Biochemist: What is the target, and where does the binder sit?

Structural biologist: The target is a MIP18 family-like domain-containing protein. A helical, 94-residue minibinder covers a site of loops and helices. Every structure and change in binding here is predicted, not measured.

Biochemist: The target sequence is: MSQVTKDDALKIASQVMHPAIDRNLVDLGIVKDIEVENDNATIIFAFPFPNIPIADQLISSVQFPLEKLGLKVEYEITTMNQQEVQAFMAMEQAAWKRTM

The starting binder, our first template, is: SPELERMRREFLERLEQLYDEDGEVRAIFAEKMAALLARPGATEQDVHDLQIAYLQVRYALIAEALPPEKMLRRVRRMMGGPGAEAEDDADDAQ

Co-folded model of the target and the binder:
Amino acid sequence: MSQVTKDDALKIASQVMHPAIDRNLVDLGIVKDIEVENDNATIIFAFPFPNIPIADQLISSVQFPLEKLGLKVEYEITTMNQQEVQAFMAMEQAAWKRTM
Amino acid sequence: SPELERMRREFLERLEQLYDEDGEVRAIFAEKMAALLARPGATEQDVHDLQIAYLQVRYALIAEALPPEKMLRRVRRMMGGPGAEAEDDADDAQ
């Protein structure tokens, strides 16, 4: 049985698109990191402010695909610092979707 | 499910309006940011705070475009009076 690596997990997360921005969650910095050890994964989420209204949707969109690979998935939620918000703003301004 | 079908139709009609409302929100943000940056003594924290306020409005709008329960909340806001803090922060209107 092959082990799921950190790179495997990040690749899957990079295939998850934001519902309103035409960028994946890794490029946006919403998935800041994924730590993988054996069959355990910890997703480090970073949101631009606490208690964002779509947090559950964003979390589930990464957690479920990783669990389907057989990983035991946990996550931590952090808040973006000023530089991370600036980068997120630039992508939001450039890539806002119209479709829902 | 006739009521759900009606609510879905209203949601789709509002998607076309959301594009125009998104443009207005972006224009208001640009105006407020330009005014902020023109002030002597504006700080990086001031800029950050304005960016956060803008994103809070944006994410509230995204959440309202989600499933029928979210659409129903939006309809109540339009019909039932003052319930939603995210949009009424700067507008006492009318």

True or false: with aspartate 22 to methionine, the binder no longer binds as well.

Structural biologist: False; predicted binding is far better. In the binder's first helix, Asp22 has no steady partner, whereas Met22 lies against target Trp96, plausibly because a nonpolar chain suits that ring. Binder Tyr19 also engages target Ala20 and Trp96, although binder Arg26 and Tyr54 release target Glu92. This candidate becomes the template.

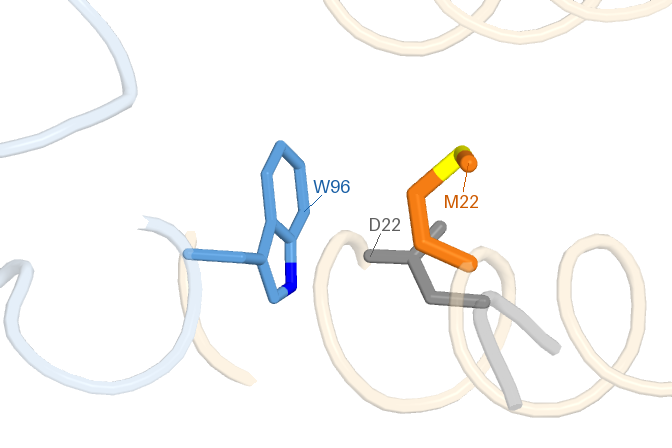
Aspartate 22 to methionine beside target Trp96, with the old side chain gray, the new orange and the target blue. These views use one predicted model apiece and draw its polar contacts as dashes; the text goes by what most predictions agree on, which may be fewer bonds.

Biochemist: If we make glutamate 13 to alanine, methionine 22 to aspartate, arginine 58 to lysine and alanine 63 to glycine, do we lose affinity?

Structural biologist: Yes, predicted affinity falls sharply. Undoing the previous substitution probably contributes, although Asp22 now touches target Trp96 and pairs with target Arg98. In the second helix, Lys58 keeps the salt bridge to target Glu92 with less packing, and Gly63 nearly loses target Pro53. Position 13 stays unengaged.

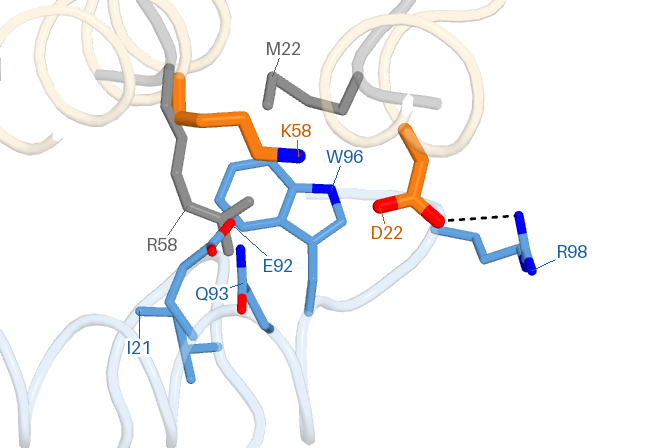
Arginine 58 to lysine and methionine 22 to aspartate, with target Glu92, Trp96 and Arg98.

Biochemist: Would ordering leucine 15 to phenylalanine, tyrosine 19 to glutamate, arginine 26 to leucine and histidine 48 to asparagine give me a better binder?

Structural biologist: No, a worse one is predicted. Position 19 loses target Trp96 and its hydrogen bond to the target's Ala20 backbone. Position 26 also loses Trp96, position 48 loses target Val85, and position 15 trades target Met100 for Ala20. Uncovering the tryptophan may be part of the cost.

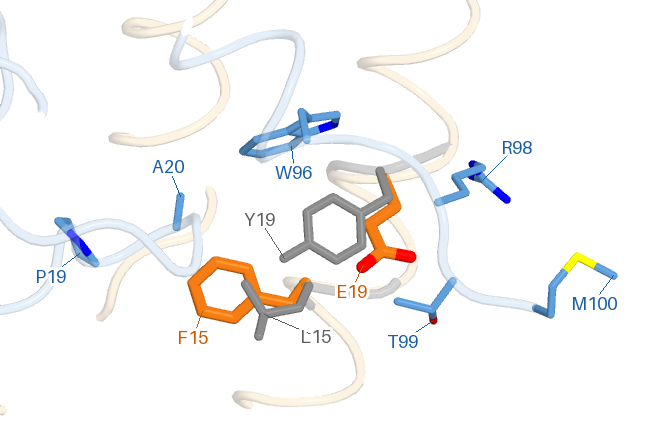
Tyrosine 19 to glutamate and leucine 15 to phenylalanine, with target Ala20, Trp96 and Met100.

Biochemist: Before I order methionine 22 to arginine, isoleucine 52 to alanine, leucine 55 to isoleucine and alanine 63 to isoleucine, do they hurt binding?

Structural biologist: Yes, predicted binding suffers greatly, and the binder cannot be placed reliably. In the template, Leu55 nestles among target Pro48, Phe49, Phe88 and Met89, while positions 22, 52 and 63 meet target Trp96, Val85 and Pro53, respectively. These nonpolar contacts may depend on side-chain shape.

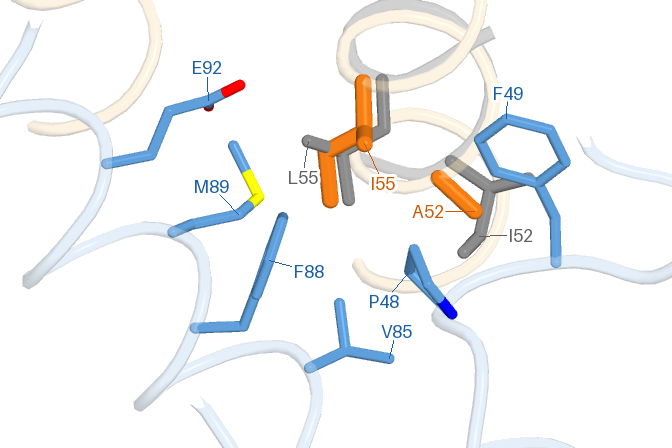
Leucine 55 to isoleucine and isoleucine 52 to alanine, with target Phe49, Val85 and Phe88.

Biochemist: After tyrosine 19 to proline, arginine 26 to lysine, glutamine 51 to valine and leucine 66 to methionine, does it bind more or less avidly?

Structural biologist: Far less avidly, the prediction suggests, with no trustworthy arrangement to inspect. The original residues touch target Ala20, Trp96, Met89 and Pro19. Proline could disrupt the first helix, but its effect is not isolated.

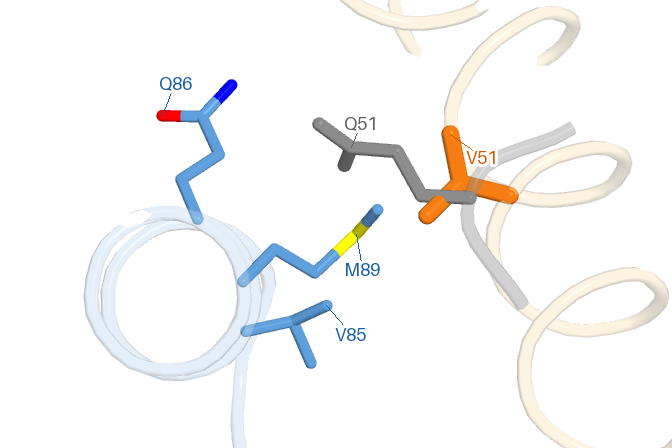
Glutamine 51 to valine, with target Val85, Gln86 and Met89.

Biochemist: For leucine 12 to glutamate with glutamate 69 to leucine, which way does binding move?

Structural biologist: Upward: predicted binding improves, making this the template. Target Met100 loses binder Leu12 and gains Leu69, probably a better neighbor than glutamate, which only grazed target Gln57. Binder Tyr19 moves from target Ala20 and Trp96 to Arg98, which also forms a salt bridge with binder Asp20. Binder Met22 loosens from Trp96. Neither substitution can take sole credit.

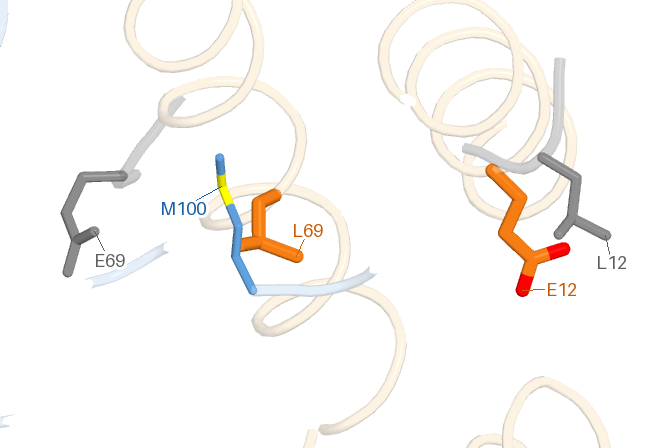
Glutamate 69 to leucine and leucine 12 to glutamate near target Met100, with the old binder laid onto the new pose.

Biochemist: True or false: glutamine 51 to valine with arginine 58 to lysine weakens binding.

Structural biologist: True, it is predicted to bind far less well, and the binder shifts. Val51 still touches target Met89. Lys58 retains target Glu92 and Trp96 but lacks arginine's hydrogen bond to the target's Ala20 backbone, suggesting that charge alone may not replace arginine's branched tip.

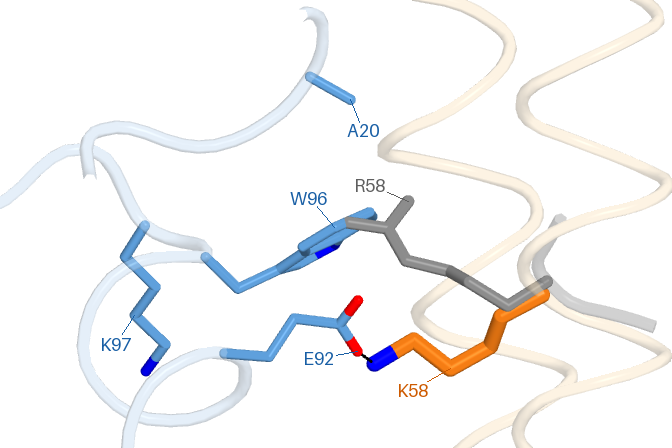
Arginine 58 to lysine, with target Ala20, Glu92 and Trp96.

Biochemist: If we make methionine 22 to tryptophan, tyrosine 59 to leucine, isoleucine 62 to tyrosine and aspartate 92 to tryptophan, do we lose affinity?

Structural biologist: Yes, computed affinity drops steeply. Leu59 cannot make tyrosine's hydrogen bond to target His18 and also loses target Ile54. Trp22 and Tyr62 both reach target Glu92 and Trp96, but the binder moves, perhaps to accommodate their bulk. Binder position 92 stays unengaged.

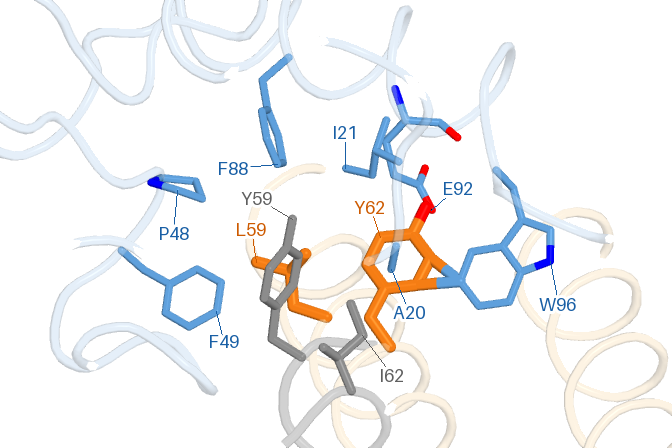
Tyrosine 59 to leucine and isoleucine 62 to tyrosine, with target Ala20, Phe49, Glu92 and Trp96.

Biochemist: Would glutamine 51 to asparagine, alanine 53 to lysine, arginine 58 to leucine and glutamate 64 to glutamine give me a better binder?

Structural biologist: No, a worse one is expected. Leu58 gives up arginine's hold on target Ala20, Glu92 and Trp96, and the missing salt bridge may matter. Asn51 keeps target Met89, while positions 53 and 64 have no steady partner either way.

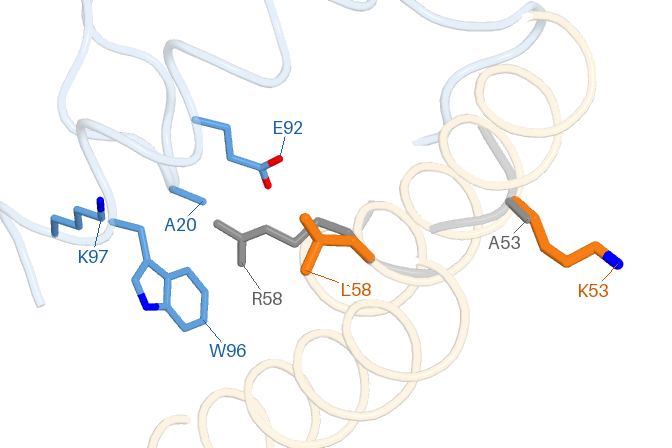
Arginine 58 to leucine and alanine 53 to lysine, with target Ala20, Glu92 and Trp96.

Biochemist: Before I order glycine 23 to asparagine, glutamine 51 to histidine, leucine 55 to histidine and arginine 58 to glutamate, do they hurt?

Structural biologist: Yes, modelled binding suffers badly, and no dependable complex emerges. Judging from the template, His55 brings polarity into a hydrophobic patch and Glu58 faces the like charge of target Glu92. Gly23 originally just brushes target Trp96, and Gln51 meets target Met89.

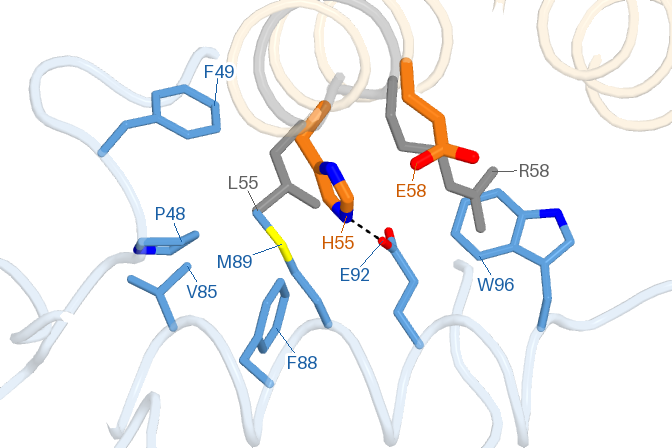
Leucine 55 to histidine and arginine 58 to glutamate, with target Phe49, Phe88 and Glu92.

Biochemist: After glutamate 16 to aspartate, tyrosine 19 to alanine, arginine 26 to glutamine and leucine 55 to methionine, is binding more or less avid?

Structural biologist: Less avid, by prediction. Ala19 loses target Arg98, Thr99 and a backbone hydrogen bond at Met100; Gln26 loses target Gln93 and Trp96. Asp16 drops a faint contact with Arg98, and Met55 misses target Pro48. The shortened first-helix side chains probably lack reach.

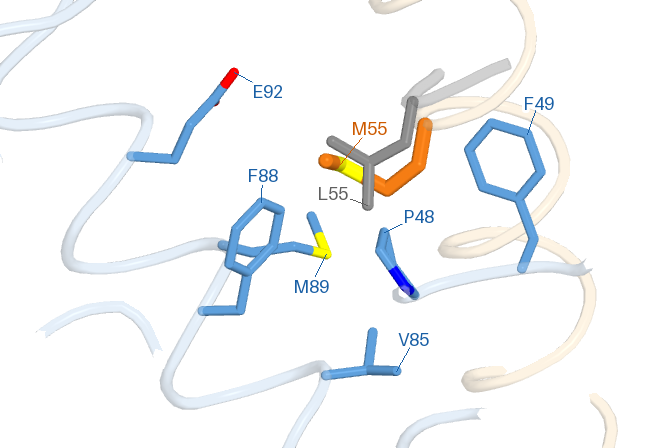
Leucine 55 to methionine, with target Pro48, Phe49, Phe88 and Met89.

Biochemist: For glutamine 56 to isoleucine, arginine 58 to glycine, alanine 65 to isoleucine and leucine 66 to glutamate, which way does binding move?

Structural biologist: Downward: predicted binding deteriorates greatly, and the binder repositions. Gly58 scarcely reaches target Glu92 and Trp96 and may loosen the helix. Ile65 loses target Met100, and charged Glu66 leaves target Ile54 and Gln57. Ile56 preserves contact with target Phe49.

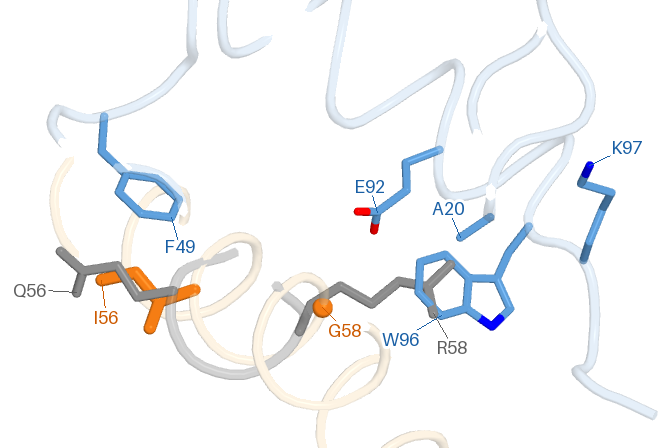
Arginine 58 to glycine and glutamine 56 to isoleucine, with target Phe49, Glu92 and Trp96.

Biochemist: True or false: aspartate 20 to leucine, arginine 26 to lysine, leucine 69 to lysine and lysine 70 to glycine weaken binding.

Structural biologist: True, predicted binding is far weaker. Leu20 cannot form the salt bridge to target Arg98, and Lys26 loses target Trp96 and the hydrogen bonds to Gln93. Lys69 leaves target Met100, and Gly70 drops a marginal contact with target Gln57. These losses may add up.

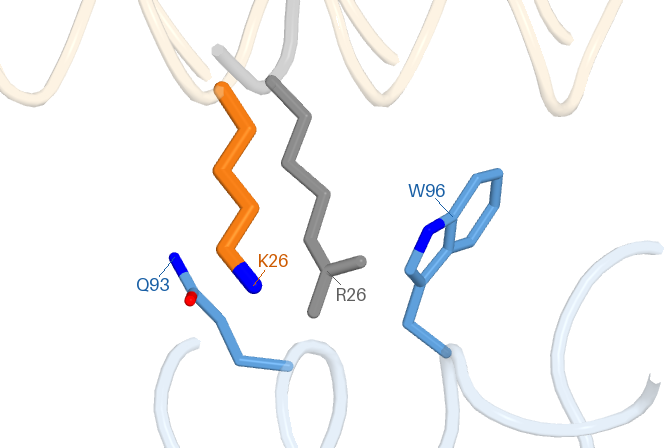
Arginine 26 to lysine, with target Gln93 and Trp96.

Biochemist: If we make only glutamine 51 to asparagine, do we lose affinity?

Structural biologist: Yes, predicted affinity falls. Both amides touch target Met89, so the local contact does not explain it. Farther away, binder Tyr19, Asp20 and Arg26 lose interactions with target Thr99, Arg98 and Gln93, respectively, although binder Met22 regains target Trp96.

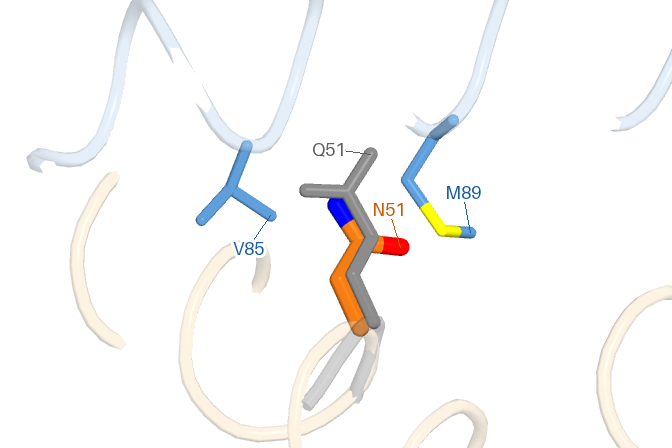
Glutamine 51 to asparagine, with target Val85 and Met89.

Biochemist: Would ordering arginine 58 to asparagine with leucine 66 to phenylalanine give me a better binder?

Structural biologist: No, this candidate is predicted to be far worse. Asn58 offers target Glu92 a hydrogen bond instead of a salt bridge and loses target Ala20 and Trp96. The binder shifts, and Phe66 misses target Ile54 and Gln57, so hydrophobicity alone may not suffice there.

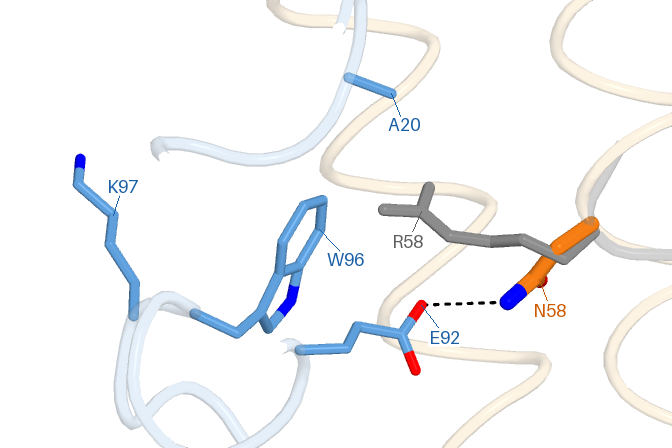
Arginine 58 to asparagine, with target Ala20, Glu92 and Trp96.

Biochemist: Before I order arginine 26 to leucine, histidine 48 to valine, glutamine 51 to leucine and arginine 58 to serine, do they hurt?

Structural biologist: Yes, predicted binding suffers severely, leaving the binder's placement uncertain. Removing the arginines that bond to target Gln93, Glu92 and Ala20 is a plausible cause, though partners of target Gln82, Val85 and Met89 change too.

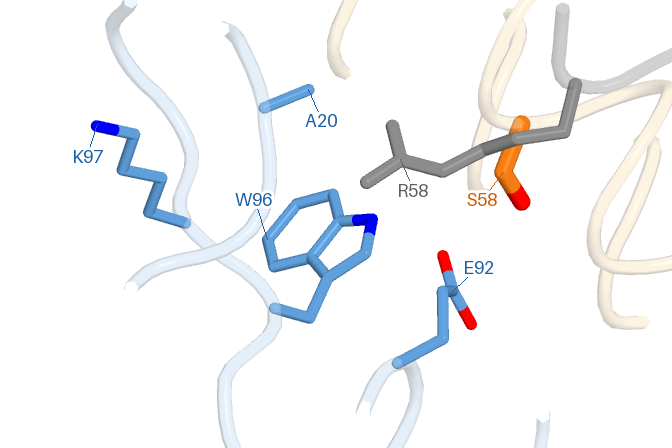
Arginine 58 to serine near target Glu92 and Trp96, with the candidate laid onto the template's pose.

Biochemist: After glycine 23 to glutamate, glutamine 51 to asparagine, arginine 58 to leucine and isoleucine 62 to arginine, does it bind more or less avidly?

Structural biologist: More avidly, by prediction, so this becomes the template. Arg62 takes over the salt bridge to target Glu92, keeping target Ala20 and Met100 but losing Ile54. Leu58 rests against target Trp96, and Glu23 adds packing and a hydrogen bond there, where glycine hardly reached. Asn51 hurts alone, and Leu58 appears in a weaker candidate, so Glu23, Arg62 or both probably compensate.

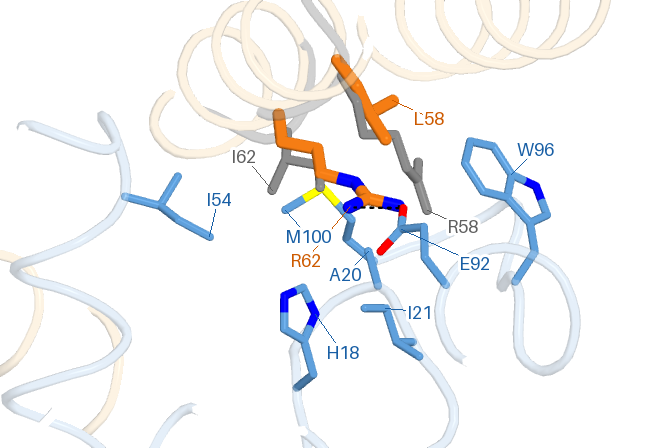
Isoleucine 62 to arginine and arginine 58 to leucine, with target Ala20, Glu92, Trp96 and Met100.

Biochemist: Which design is best overall?

Structural biologist: That one, with a confidently modelled interface and far better predicted binding than the start. It carries Glu12, Met22, Glu23, Asn51, Leu58, Arg62 and Leu69: SPELERMRREFEERLEQLYDEMEEVRAIFAEKMAALLARPGATEQDVHDLNIAYLQVLYALRAEALPPLKMLRRVRRMMGGPGAEAEDDADDAQ

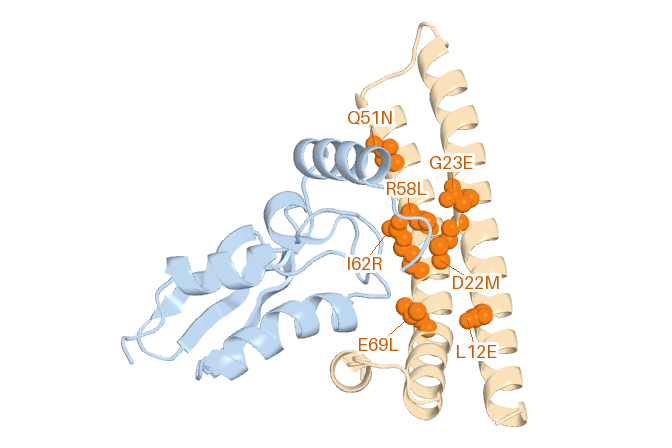
The whole final complex, with the target pale blue, the binder pale orange and side chains that differ from the start as orange spheres.

Biochemist: What does this target want from a binder?

Structural biologist: The predictions favor a nonpolar face on the second helix: Ile52 and Leu55 against the target patch around Phe49, Ala63 against target Pro53, and Leu66 and Leu69 by target Met100. Binder Tyr59 supplies a ring for the target's Ile52 to Ile54 loop and hydrogen bonds to target His18 and Glu92. That glutamate appears to want an arginine, from binder position 58 or 62.

On the first helix, they favor long side chains around target Trp96, here Met22, Glu23 and Arg26, the last also bonding to target Gln93. Aromatic Tyr19 covers target Arg98 through Met100, while acidic Glu16 and Asp20 pair with Arg98.

They disfavor candidates that shorten those side chains, put charge at binder positions 66 or 69, reshape Leu55, introduce helical proline or glycine, or leave target Glu92 without an arginine. Most of this comes from combined substitutions; only the predicted gain from Met22 and the cost of Asn51 are isolated.